# Changing an antibody Fv against a RidA family protein

The surface covered by this antibody Fv lay on a RidA family protein from Pseudomonadota. It consisted of helical stretches and their adjoining loops, with a mixture of acidic, basic and small polar side chains.

Target sequence, possibly one domain of the protein: MSTVVRGGDFLFVRGLTAVDPQSGERVRGTTASETRQILTHLKQLLEAAGSSLERVVKVNVWLHSMLEAPNMNEVYARFFSDPPPARTVCGARLPDGVKVIIECTALA

Starting design: VH: QVQLQESGPGLVAPSQSLSITCTVSGFSLTSSFVNWVRQPPGKGLEWLGMIYNPRYISYNSALKSRLSISKDNSKSQVFLKMNSLHTDDTARYYCARFQAKGKSYWGQGTTVTVSS VL: DIVLTQSPASLSASVGETVTITCRASGNLYDMLAWYQQKQGKSPQLLVYYADELADGVPSRFSGSGSGTQYSLKINSLQPDDFGSYYCQHDVDATKTFGGGTKLEIK

This is the structural model for those sequences.
């Protein structure tokens, strides 16, 4: 499965989870720490593809519980500029142990 | 330029309430978290709470029953209210943004003395 | 709630020395730890975030390290402007507790 796919003027990033960058294994943490790891990884992926967080136009966030939205939002706000990209946040049954999944669309 | 400035009463009697206003500029209050921190004379920093919007407010658990944080986006202001003051509440009170893209932004702080 | 314990509570050192300040947490912070400097009469300033990331404008003689429940701030080649108080802070959840502080004084 591709992590980043270019379609026209856009890059599409698959749903990211918190992973160890060396082993690729899922890293268990809190909602806050998973959000930080995911968004740090997203920044690196976009920069490697010639883009940036400032070029993100849409974000989708899935949480294992909507009660955790404050913990995710506090970290999320550290990464995105004003104005932030369009965003959807939902609760969902996530893979075992995962608290946060984030995907995005960015300009290439 | 990002700026935060606290304004408070200075001197307050025990058992009364404290109200402090944080006036902000240079950033969007509607999409930012603002934190309150206090520091008693000669002592360390104590986090009091933070607000994003009325649904996302967090408080220091030890002080939660006496604290209320609110904001008015149209005035670019964040408010701290603390009830049932004790002399131990004498401190310098700060508002701050933590870790905004590798920086923190703090007001100068305002000193509140709780004394008869 | 996670409790942060800093040590030492105070420290005397000379210009040019290297010092290390530690922060121990009562639970795993997952590297969600920051360090702040506060000079007397001034507001705190961010030095390090996410355990080891330097804040903007912070000299490279400052460095953060650690993981899990143990974290450190190292200051190489102390300068006169480095004397003051240092605080660790976690942000692993929606509470932002500070450590008790370390006062760094000139010897």
């Amino acid at each position: 499965m591709s992590t980043v796919v270019r379609g026209g003027d856009f890059l599409f990033v698959r749903g990211l989870t918190a992973v160890d960058p060396q082993s690729g294994e899922r890293v268990r943490g809190t909602t806050a720490s998973e959000t930080r790891q995911i968004l740090t990884h997203l920044k690196q992926l976009l920069e490697a593809a010639g883009s940036s967080l400032e070029r993100v136009v849409k974000v989708n966030v899935w949480l294992h519980s909507m009660l955790e939205a404050p913990n995710m939002n506090e970290v999320y706000a550290r990464f995105f500029s004003d104005p932030p990209p369009a965003r959807t946040v939902c609760g969902a049954r996530l893979p075992d142990g995962v608290k946060v999944i984030i995907e995005c669309t960015a300009l290439a | 330029q990002v700026q935060l400035q606290e304004s408070g009463p200075g001197l307050v009697a025990p058992s009364q309430s404290l109200s402090i206003t944080c006036t902000v500029s240079g950033f969007s209050l509607t999409s930012s978290f603002v934190n309150w921190v206090r520091q008693p004379p000669g002592k360390g920093l104590e986090w009091l709470g933070m607000i994003y919007n009325p649904r996302y407010i967090s408080y220091n658990s030890a002080l939660k029953s006496r604290l209320s944080i609110s904001k008015d986006n149209s005035k670019s202001q964040v408010f701290l209210k603390m009830n049932s003051l004790h002399t131990d509440d004498t401190a310098r009170y700060y508002c701050a943004r933590f870790q905004a893209k590798g920086k923190s932004y703090w007001g100068q702080g305002t000193t509140v003395t709780v004394s008869s | 709630d996670i409790v942060l314990t800093q040590s030492p509570a105070s420290l005397s050192a000379s210009v040019g020395e290297t010092v290390t300040i530690t922060c121990r947490a009562s639970g795993n912070l997952y590297d969600m730890l920051a360090w702040y400097q506060q000079k007397q009469g001034k507001s705190p300033q961010l030095l390090v975030y996410y355990a080891d990331e330097l804040a903007d404008g912070v000299p490279s003689r400052f460095s953060g390290s650690g993981s899990g429940t143990q974290y450190s701030l190292k200051i190489n080649s102390l300068q006169p402007d480095d004397f003051g108080s240092y605080y660790c802070q976690h942000d692993v959840d929606a509470t932002k507790t500070f450590g008790g502080g370390t006062k760094l004084e000139i010897k």

All structures and binding outcomes described here were computed rather than measured. Binder residues carry the prefix H: (heavy chain) or L: (light chain), and unprefixed residues belong to the target. Numbering is sequential along each chain. Every step began from the working design, meaning the best one so far.

## Step 1. Across the light-chain loops

The first change was L:p.Met32Tyr + L:p.Tyr50Gln + L:p.Ala94Asn. L:Met32 had rested against Ala32, Ser33 and Arg36, while L:Tyr50 lay against Arg36 and hydrogen-bonded to Arg78. The L:Ala94 backbone had bonded to Asn71.

The combination was predicted to make binding much weaker. No reliable pose emerged, so the damage could not be traced to any one substitution.

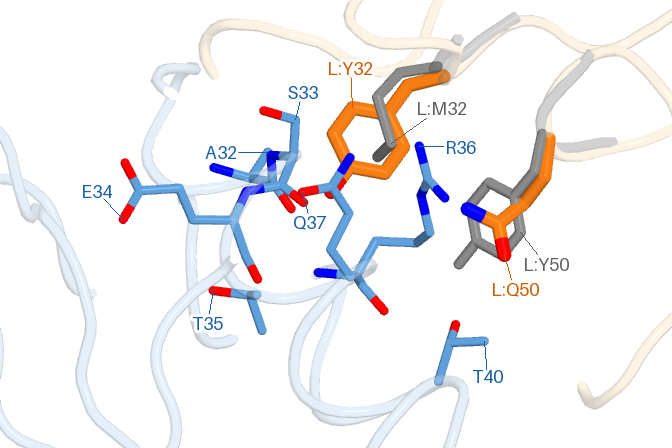
L:p.Met32Tyr + L:p.Tyr50Gln overlaid on the earlier pose near Ala32, Ser33 and Arg36, with old side chains gray, new ones orange and target residues blue. Each close-up shows one of several predicted models, with close polar atoms joined by dashes; the text counts only contacts that most of the models share.

## Step 2. Lysine in CDR-L1

L:p.Tyr30Lys replaced a residue that covered Gly29, Thr30 and Ser33 and hydrogen-bonded through its backbone to Arg36.

The variant was expected to lose much of its affinity, and it could not be placed with confidence. A flexible, charged chain probably made a poor substitute for a flat ring over these small residues.

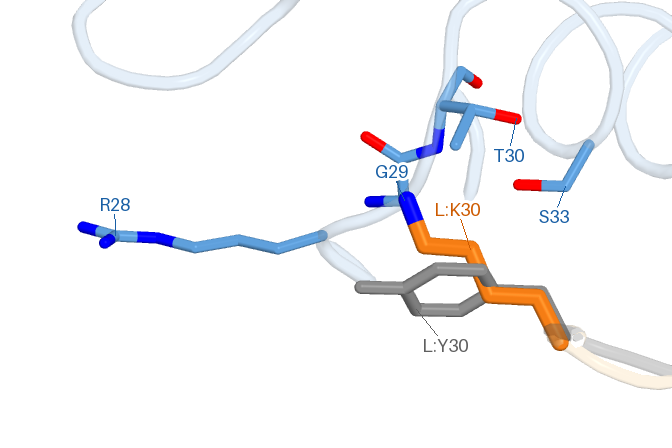
L:p.Tyr30Lys overlaid on the earlier pose beside Arg28, Gly29, Thr30 and Ser33.

## Step 3. Glycine in CDR-L3

L:p.Val92Gly removed the side chain of a residue that met Thr30 through packing and a backbone hydrogen bond.

Versus the working design, this variant was predicted to be the stronger binder, and it was carried forward. L:Gly92 only grazed Ala32, and H:Lys101 lost its hydrogen bond to Ser81. These contacts did not explain the gain, although glycine may have let the loop settle more comfortably.

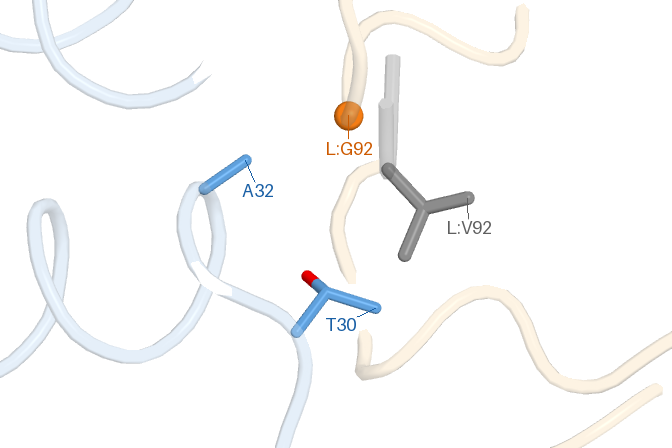
L:p.Val92Gly with Thr30 and Ala32.

## Step 4. Threonine in CDR-L1

L:p.Tyr30Thr exchanged the ring lying over Gly29, Thr30 and Ser33 for a short, branched side chain.

The change made predicted binding much weaker and left no dependable pose. Threonine retained a hydroxyl group but presumably lacked the reach and breadth to cover this patch.

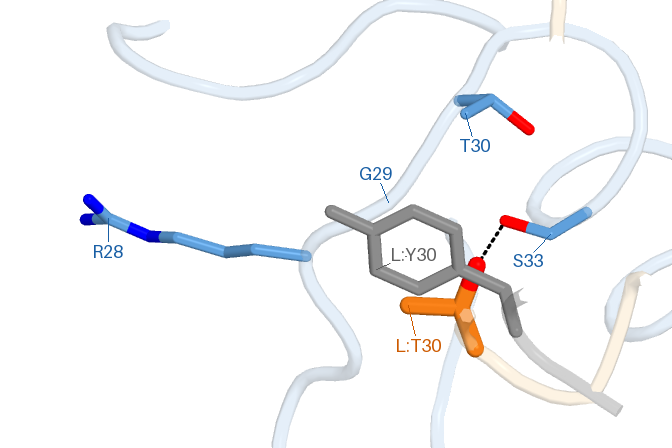
L:p.Tyr30Thr beside Arg28, Gly29, Thr30 and Ser33.

## Step 5. CDR-H3 with CDR-L1

Next came H:p.Gln99Arg + H:p.Lys101Met + L:p.Met32Trp. H:Gln99 had brushed Arg78, and H:Lys101 had formed a salt bridge with Glu54 and a backbone-to-backbone hydrogen bond with Arg78. L:Met32 had contacted Ala32, Ser33 and Arg36.

The variant was expected to suffer a large loss of affinity, and its placement was uncertain. Removing the partner of Glu54, adding positive charge near Arg78 and crowding the helix with tryptophan were all plausible causes.

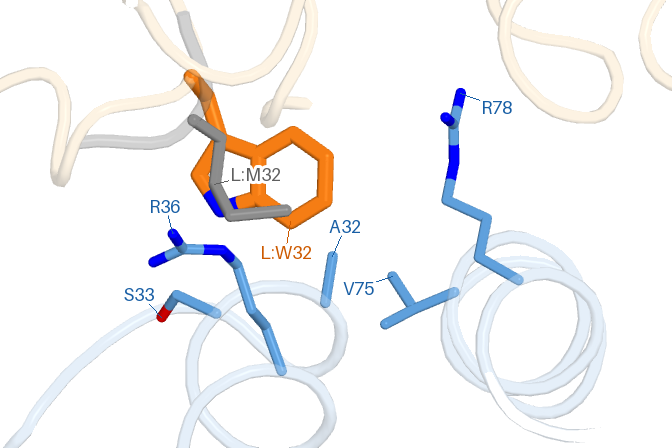
L:p.Met32Trp among Ala32, Ser33, Arg36, Val75 and Arg78.

## Step 6. CDR-H1 with CDR-L3

H:p.Ser31Arg + L:p.Thr95Pro altered a serine resting on Pro84 and a threonine with no lasting target contact.

Versus the working design, the variant was modelled as the stronger binder, and both substitutions were kept. H:Arg31 stayed against Pro84 and formed a salt bridge with Asp82, while L:Pro95 made no steady contact. Elsewhere, H:Lys101 regained its bond to Ser81, and L:Glu53 paired with Arg36. Charge pairing or a stiffer CDR-L3 may have helped, but the two were not separated.

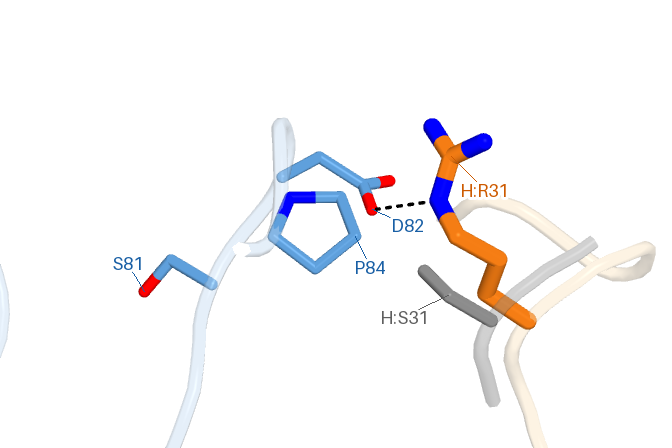
H:p.Ser31Arg near Ser81, Asp82 and Pro84.

## Step 7. A pair in CDR-H3

H:p.Gln99Leu + H:p.Lys101Gly replaced the glutamine skimming Arg78 and the lysine that engaged Glu54, Ser81 and the Arg78 backbone.

The pair was predicted to make binding weaker. H:Leu99 scarcely reached Ala77 and Arg78, H:Gly101 had no stable contact, and the bridge from L:Glu53 to Arg36 disappeared. H:Ala100 picked up a backbone bond to Arg78 and packing against Phe79, apparently too little to compensate.

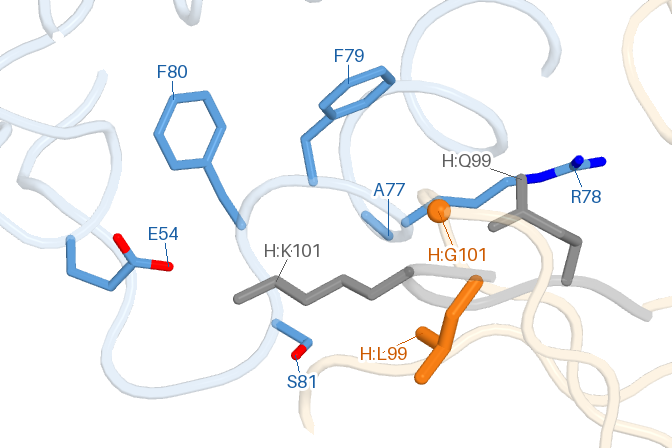
H:p.Gln99Leu + H:p.Lys101Gly with Glu54 and the stretch from Ala77 to Ser81.

## Step 8. Tyrosines in CDR-H1 and CDR-L1

H:p.Arg31Tyr + L:p.Met32Tyr replaced the arginine at Asp82 and Pro84 and the methionine against Ala32, Ser33 and Arg36.

The variant was expected to lose a great deal of affinity. Its contacts nevertheless looked plentiful: H:Tyr31 lay along Asp82, Pro83 and Pro84, and L:Tyr32 kept the methionine's neighbors while bonding to the Ala32 backbone. The lost salt bridge or the bulk of L:Tyr32 may have mattered, but the contacts alone did not explain so large a drop.

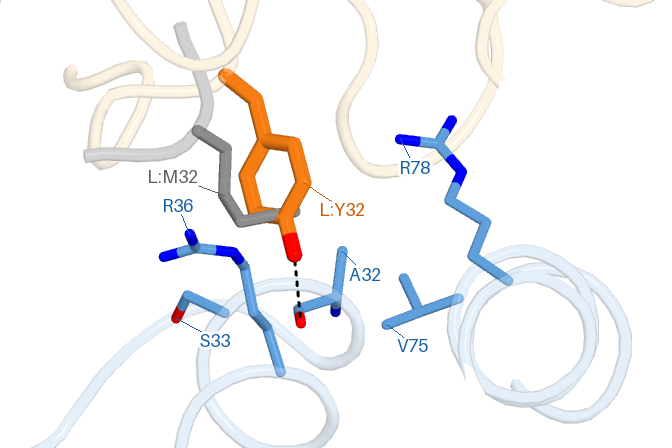
L:p.Met32Tyr among Ala32, Ser33, Arg36, Val75 and Arg78.

## Step 9. Around Glu54 and Arg36

The change was H:p.Lys101Ala + L:p.Asp31Phe + L:p.Tyr50Glu. H:Lys101 had engaged Glu54, Arg78 and Ser81. L:Tyr50 had leaned on Arg36, which L:Asp31 only brushed.

Versus the working design, this was predicted to be by far the weaker binder. H:Ala101 merely grazed Arg78. L:Phe31 and L:Glu50 met Arg36 much as their predecessors had, but L:Glu53 no longer paired with it. Lost charge pairing on both chains offered a likely explanation.

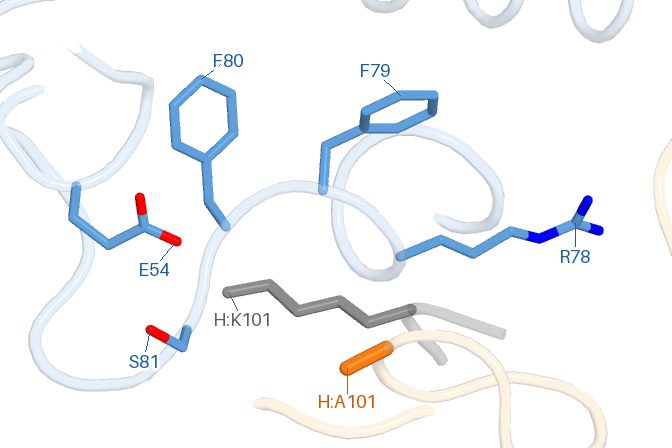
H:p.Lys101Ala near Glu54, Arg78, Phe79 and Ser81.

## Step 10. Glycines and a proline

H:p.Arg31Gly + L:p.Asp91Gly + L:p.Gly92Pro followed. H:Arg31 had contacted Asp82 and Pro84. L:Asp91, although close to the like-charged Glu74, had held Arg78 by a salt bridge and a backbone hydrogen bond. L:Gly92 had just reached Ala32.

Together they made computed binding much weaker, with no trustworthy pose. The variant gave up charged partners for Asp82 and Arg78, and proline may also have distorted CDR-L3.

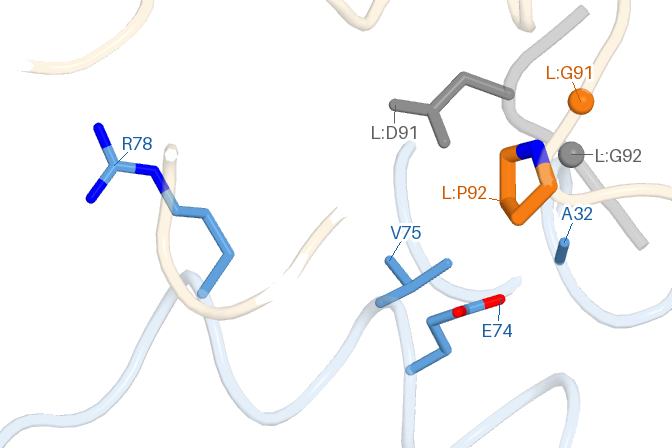
L:p.Asp91Gly + L:p.Gly92Pro with Ala32, Glu74, Val75 and Arg78.

## Step 11. Valine in CDR-H3

H:p.Ala100Val enlarged a residue in glancing contact with Arg78.

The variant was expected to keep roughly the affinity of the working design and was not adopted. H:Val100 only skimmed Ala77 and Arg78, so its extra carbons probably buried little surface.

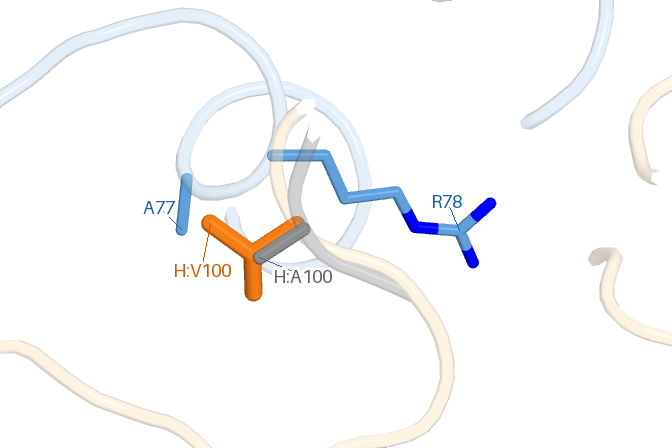
H:p.Ala100Val beside Ala77 and Arg78.

## Step 12. CDR-H2, CDR-L2 and CDR-L3

H:p.Tyr56Glu + L:p.Tyr50Ser + L:p.Lys96Val spanned the interface. H:Tyr56 had covered Ala69, Pro70 and Asn73, and L:Tyr50 had rested on Arg36. L:Lys96 had formed a salt bridge with Glu74 while lying near Arg78.

Versus the working design, the variant was modelled as a much weaker binder. Its pose was unresolved, but the loss of aromatic packing, of the partner for Glu74, or of both could have been responsible.

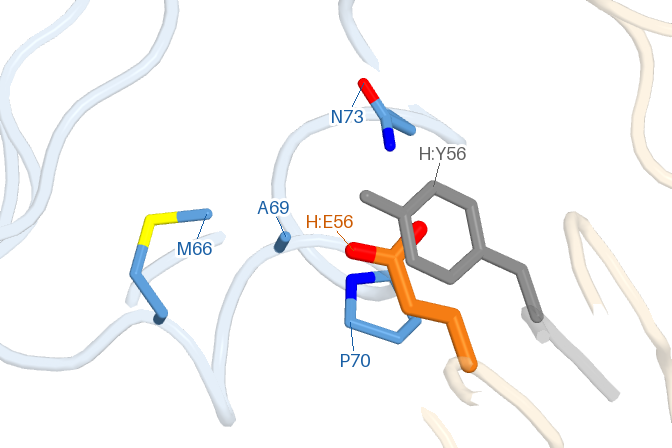
H:p.Tyr56Glu near Met66, Ala69, Pro70 and Asn73.

## Step 13. Phenylalanine in CDR-L1

L:p.Tyr30Phe removed the hydroxyl from the ring covering Gly29, Thr30 and Ser33.

The change made predicted binding little different, and tyrosine stayed. L:Phe30 covered the same residues. Set beside the lysine and threonine variants, this suggested that the ring mattered and the hydroxyl was dispensable.

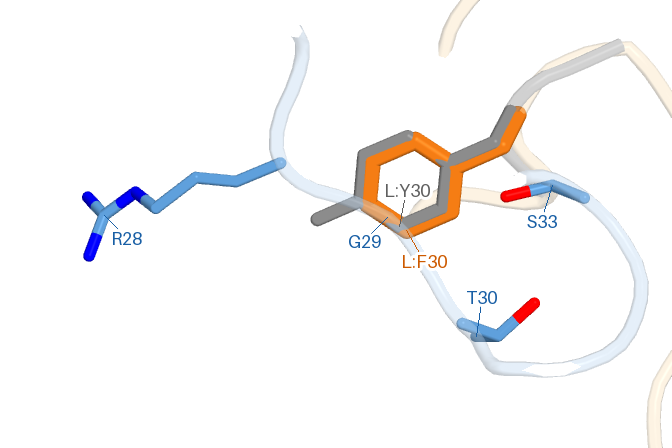
L:p.Tyr30Phe beside Arg28, Gly29, Thr30 and Ser33.

## Step 14. Along CDR-H2

H:p.Tyr52Gly + H:p.Pro54Asn + H:p.Arg55Asp altered residues that had no persistent contact with the target.

The variant was expected to gain affinity and became the working design. Of the new residues, only H:Asn54 reached the target, brushing Asn73. The unchanged H:Asn53 now settled against Asn73, while H:Tyr56 left Ala69. The benefit may therefore have come from a reshaped loop, though no single substitution could be credited.

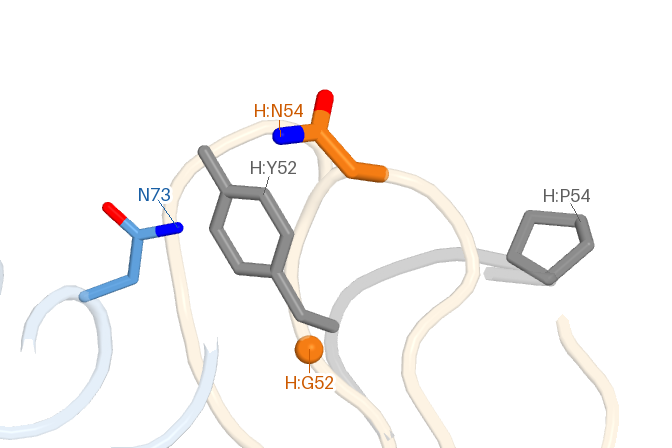
H:p.Tyr52Gly + H:p.Pro54Asn near Asn73, with the old binder overlaid on the new pose.

## Step 15. Around Arg78 and Thr30

The change was H:p.Gln99Ile + H:p.Lys101Arg + L:p.Tyr30Asp. H:Gln99 had grazed Arg78, H:Lys101 had engaged Glu54, Phe79 and Ser81, and L:Tyr30 had covered Arg28, Gly29, Thr30 and Ser33.

Versus the working design, this was predicted to be the weaker binder. H:Ile99 lay against Arg78, and H:Arg101 preserved the bridge to Glu54. L:Asp30 hydrogen-bonded to Ser33 and the Thr30 backbone but left Arg28 and Gly29 uncovered, and L:Glu53 parted from Arg36. The missing ring was a likely contributor, although it was not isolated here.

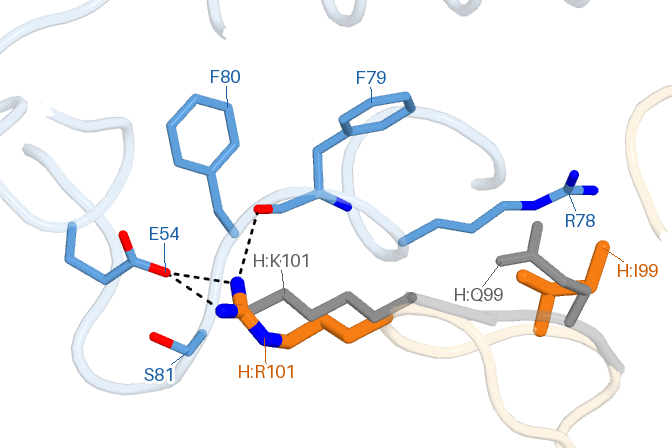
H:p.Gln99Ile + H:p.Lys101Arg with Glu54, Arg78, Phe79 and Ser81.

## Step 16. CDR-H1, CDR-H2 and CDR-L2

H:p.Arg31Ser + H:p.Asn53Asp + L:p.Glu53Thr replaced, respectively, the salt-bridge partner of Asp82, a residue resting on Asn73, and the salt-bridge partner of Arg36.

The variant was expected to retain about the same affinity and was not carried forward. H:Ser31 hydrogen-bonded to Asp82 and still met Pro84, and the H:Ser28 backbone also bonded to Asp82. H:Asp53 and L:Thr53 made no steady contacts. These salt bridges thus seemed replaceable, a caution against crediting step 6 to arginine alone.

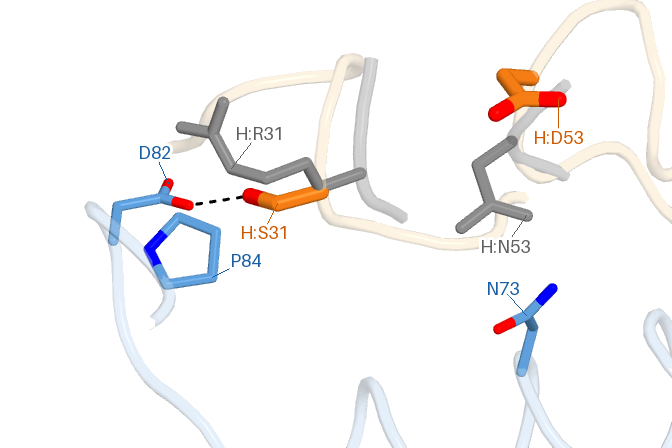
H:p.Arg31Ser + H:p.Asn53Asp with Asn73, Asp82 and Pro84.

## Step 17. Arginine in CDR-H2

H:p.Asn53Arg lengthened the side chain lying against Asn73 and gave it a positive charge.

It made modelled binding essentially no different, so asparagine remained. H:Arg53 still contacted Asn73 but approached Arg87, whose like charge may have offset any benefit from the longer reach.

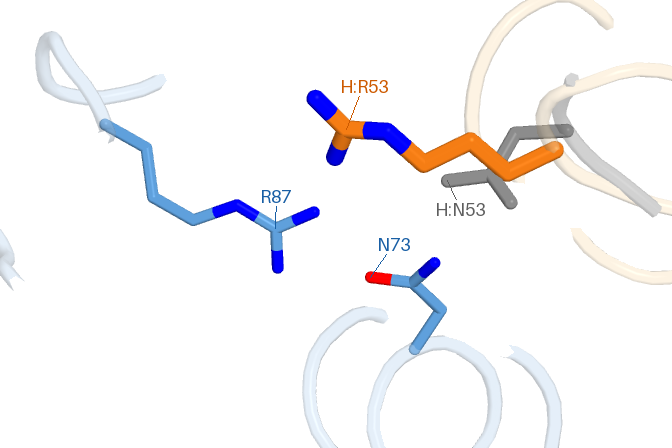
H:p.Asn53Arg near Asn73 and Arg87.

## Step 18. Tyrosine in CDR-H3

H:p.Ala100Tyr put a ring in place of the alanine that now rested on Arg78.

The variant was expected to keep approximately the affinity of the working design, which stayed unchanged. H:Tyr100 and H:Gln99 both lay against Arg78, while H:Lys101 lost its packing with Phe79. As with valine, added bulk seemed to be tolerated without benefit.

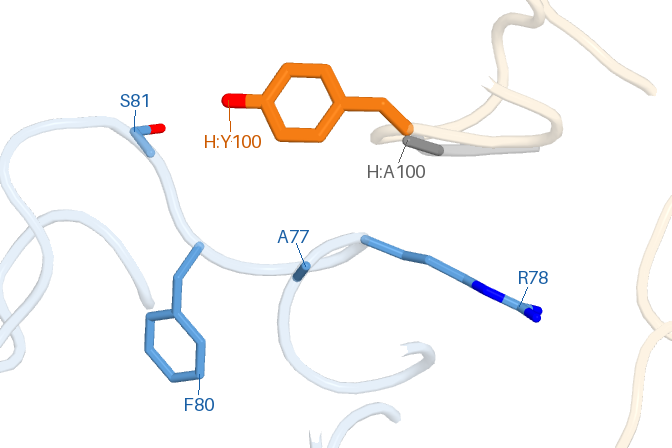
H:p.Ala100Tyr beside Ala77, Arg78, Phe80 and Ser81.

## The final design and what the predictions favored

The best design came from step 14 and carried H:p.Ser31Arg + H:p.Tyr52Gly + H:p.Pro54Asn + H:p.Arg55Asp + L:p.Val92Gly + L:p.Thr95Pro. It was predicted to bind far more strongly than the start, with a confidently modelled interface.

Final sequence: VH: QVQLQESGPGLVAPSQSLSITCTVSGFSLTRSFVNWVRQPPGKGLEWLGMIGNNDYISYNSALKSRLSISKDNSKSQVFLKMNSLHTDDTARYYCARFQAKGKSYWGQGTTVTVSS VL: DIVLTQSPASLSASVGETVTITCRASGNLYDMLAWYQQKQGKSPQLLVYYADELADGVPSRFSGSGSGTQYSLKINSLQPDDFGSYYCQHDGDAPKTFGGGTKLEIK

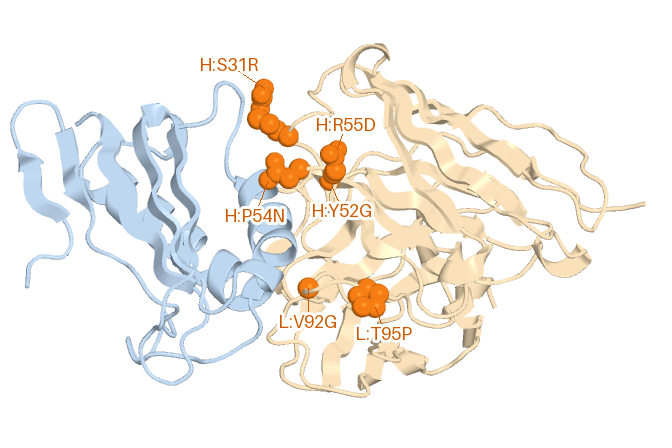
The final complex, with the target pale blue, the binder pale orange and side chains that differ from the start as orange spheres.

The predictions favored an aromatic ring, tyrosine or phenylalanine, at L:30 over Gly29, Thr30 and Ser33. They also favored keeping complementary charges: H:Lys101 for Glu54, L:Asp91 for Arg78 and L:Lys96 for Glu74. Packing came from L:Met32 and L:Tyr50 around Arg36, and from H:Tyr56 on Pro70. Support for these charged and packing residues was less direct, since each was changed only alongside others. H:Phe33 and H:Met50 lay against Glu74 but were never varied.

The predicted gains came with glycine at L:92, with H:Arg31 plus L:Pro95, and with the revised CDR-H2, which suggested value in adjusting the loops around existing contacts. Extra bulk at H:100 and arginine at H:53 brought no clear return. The changes to avoid, by these predictions, were nonaromatic residues at L:30 and combinations that put large rings at L:32, replaced L:Tyr50, or removed the charged partners of Glu54, Glu74 and Arg78.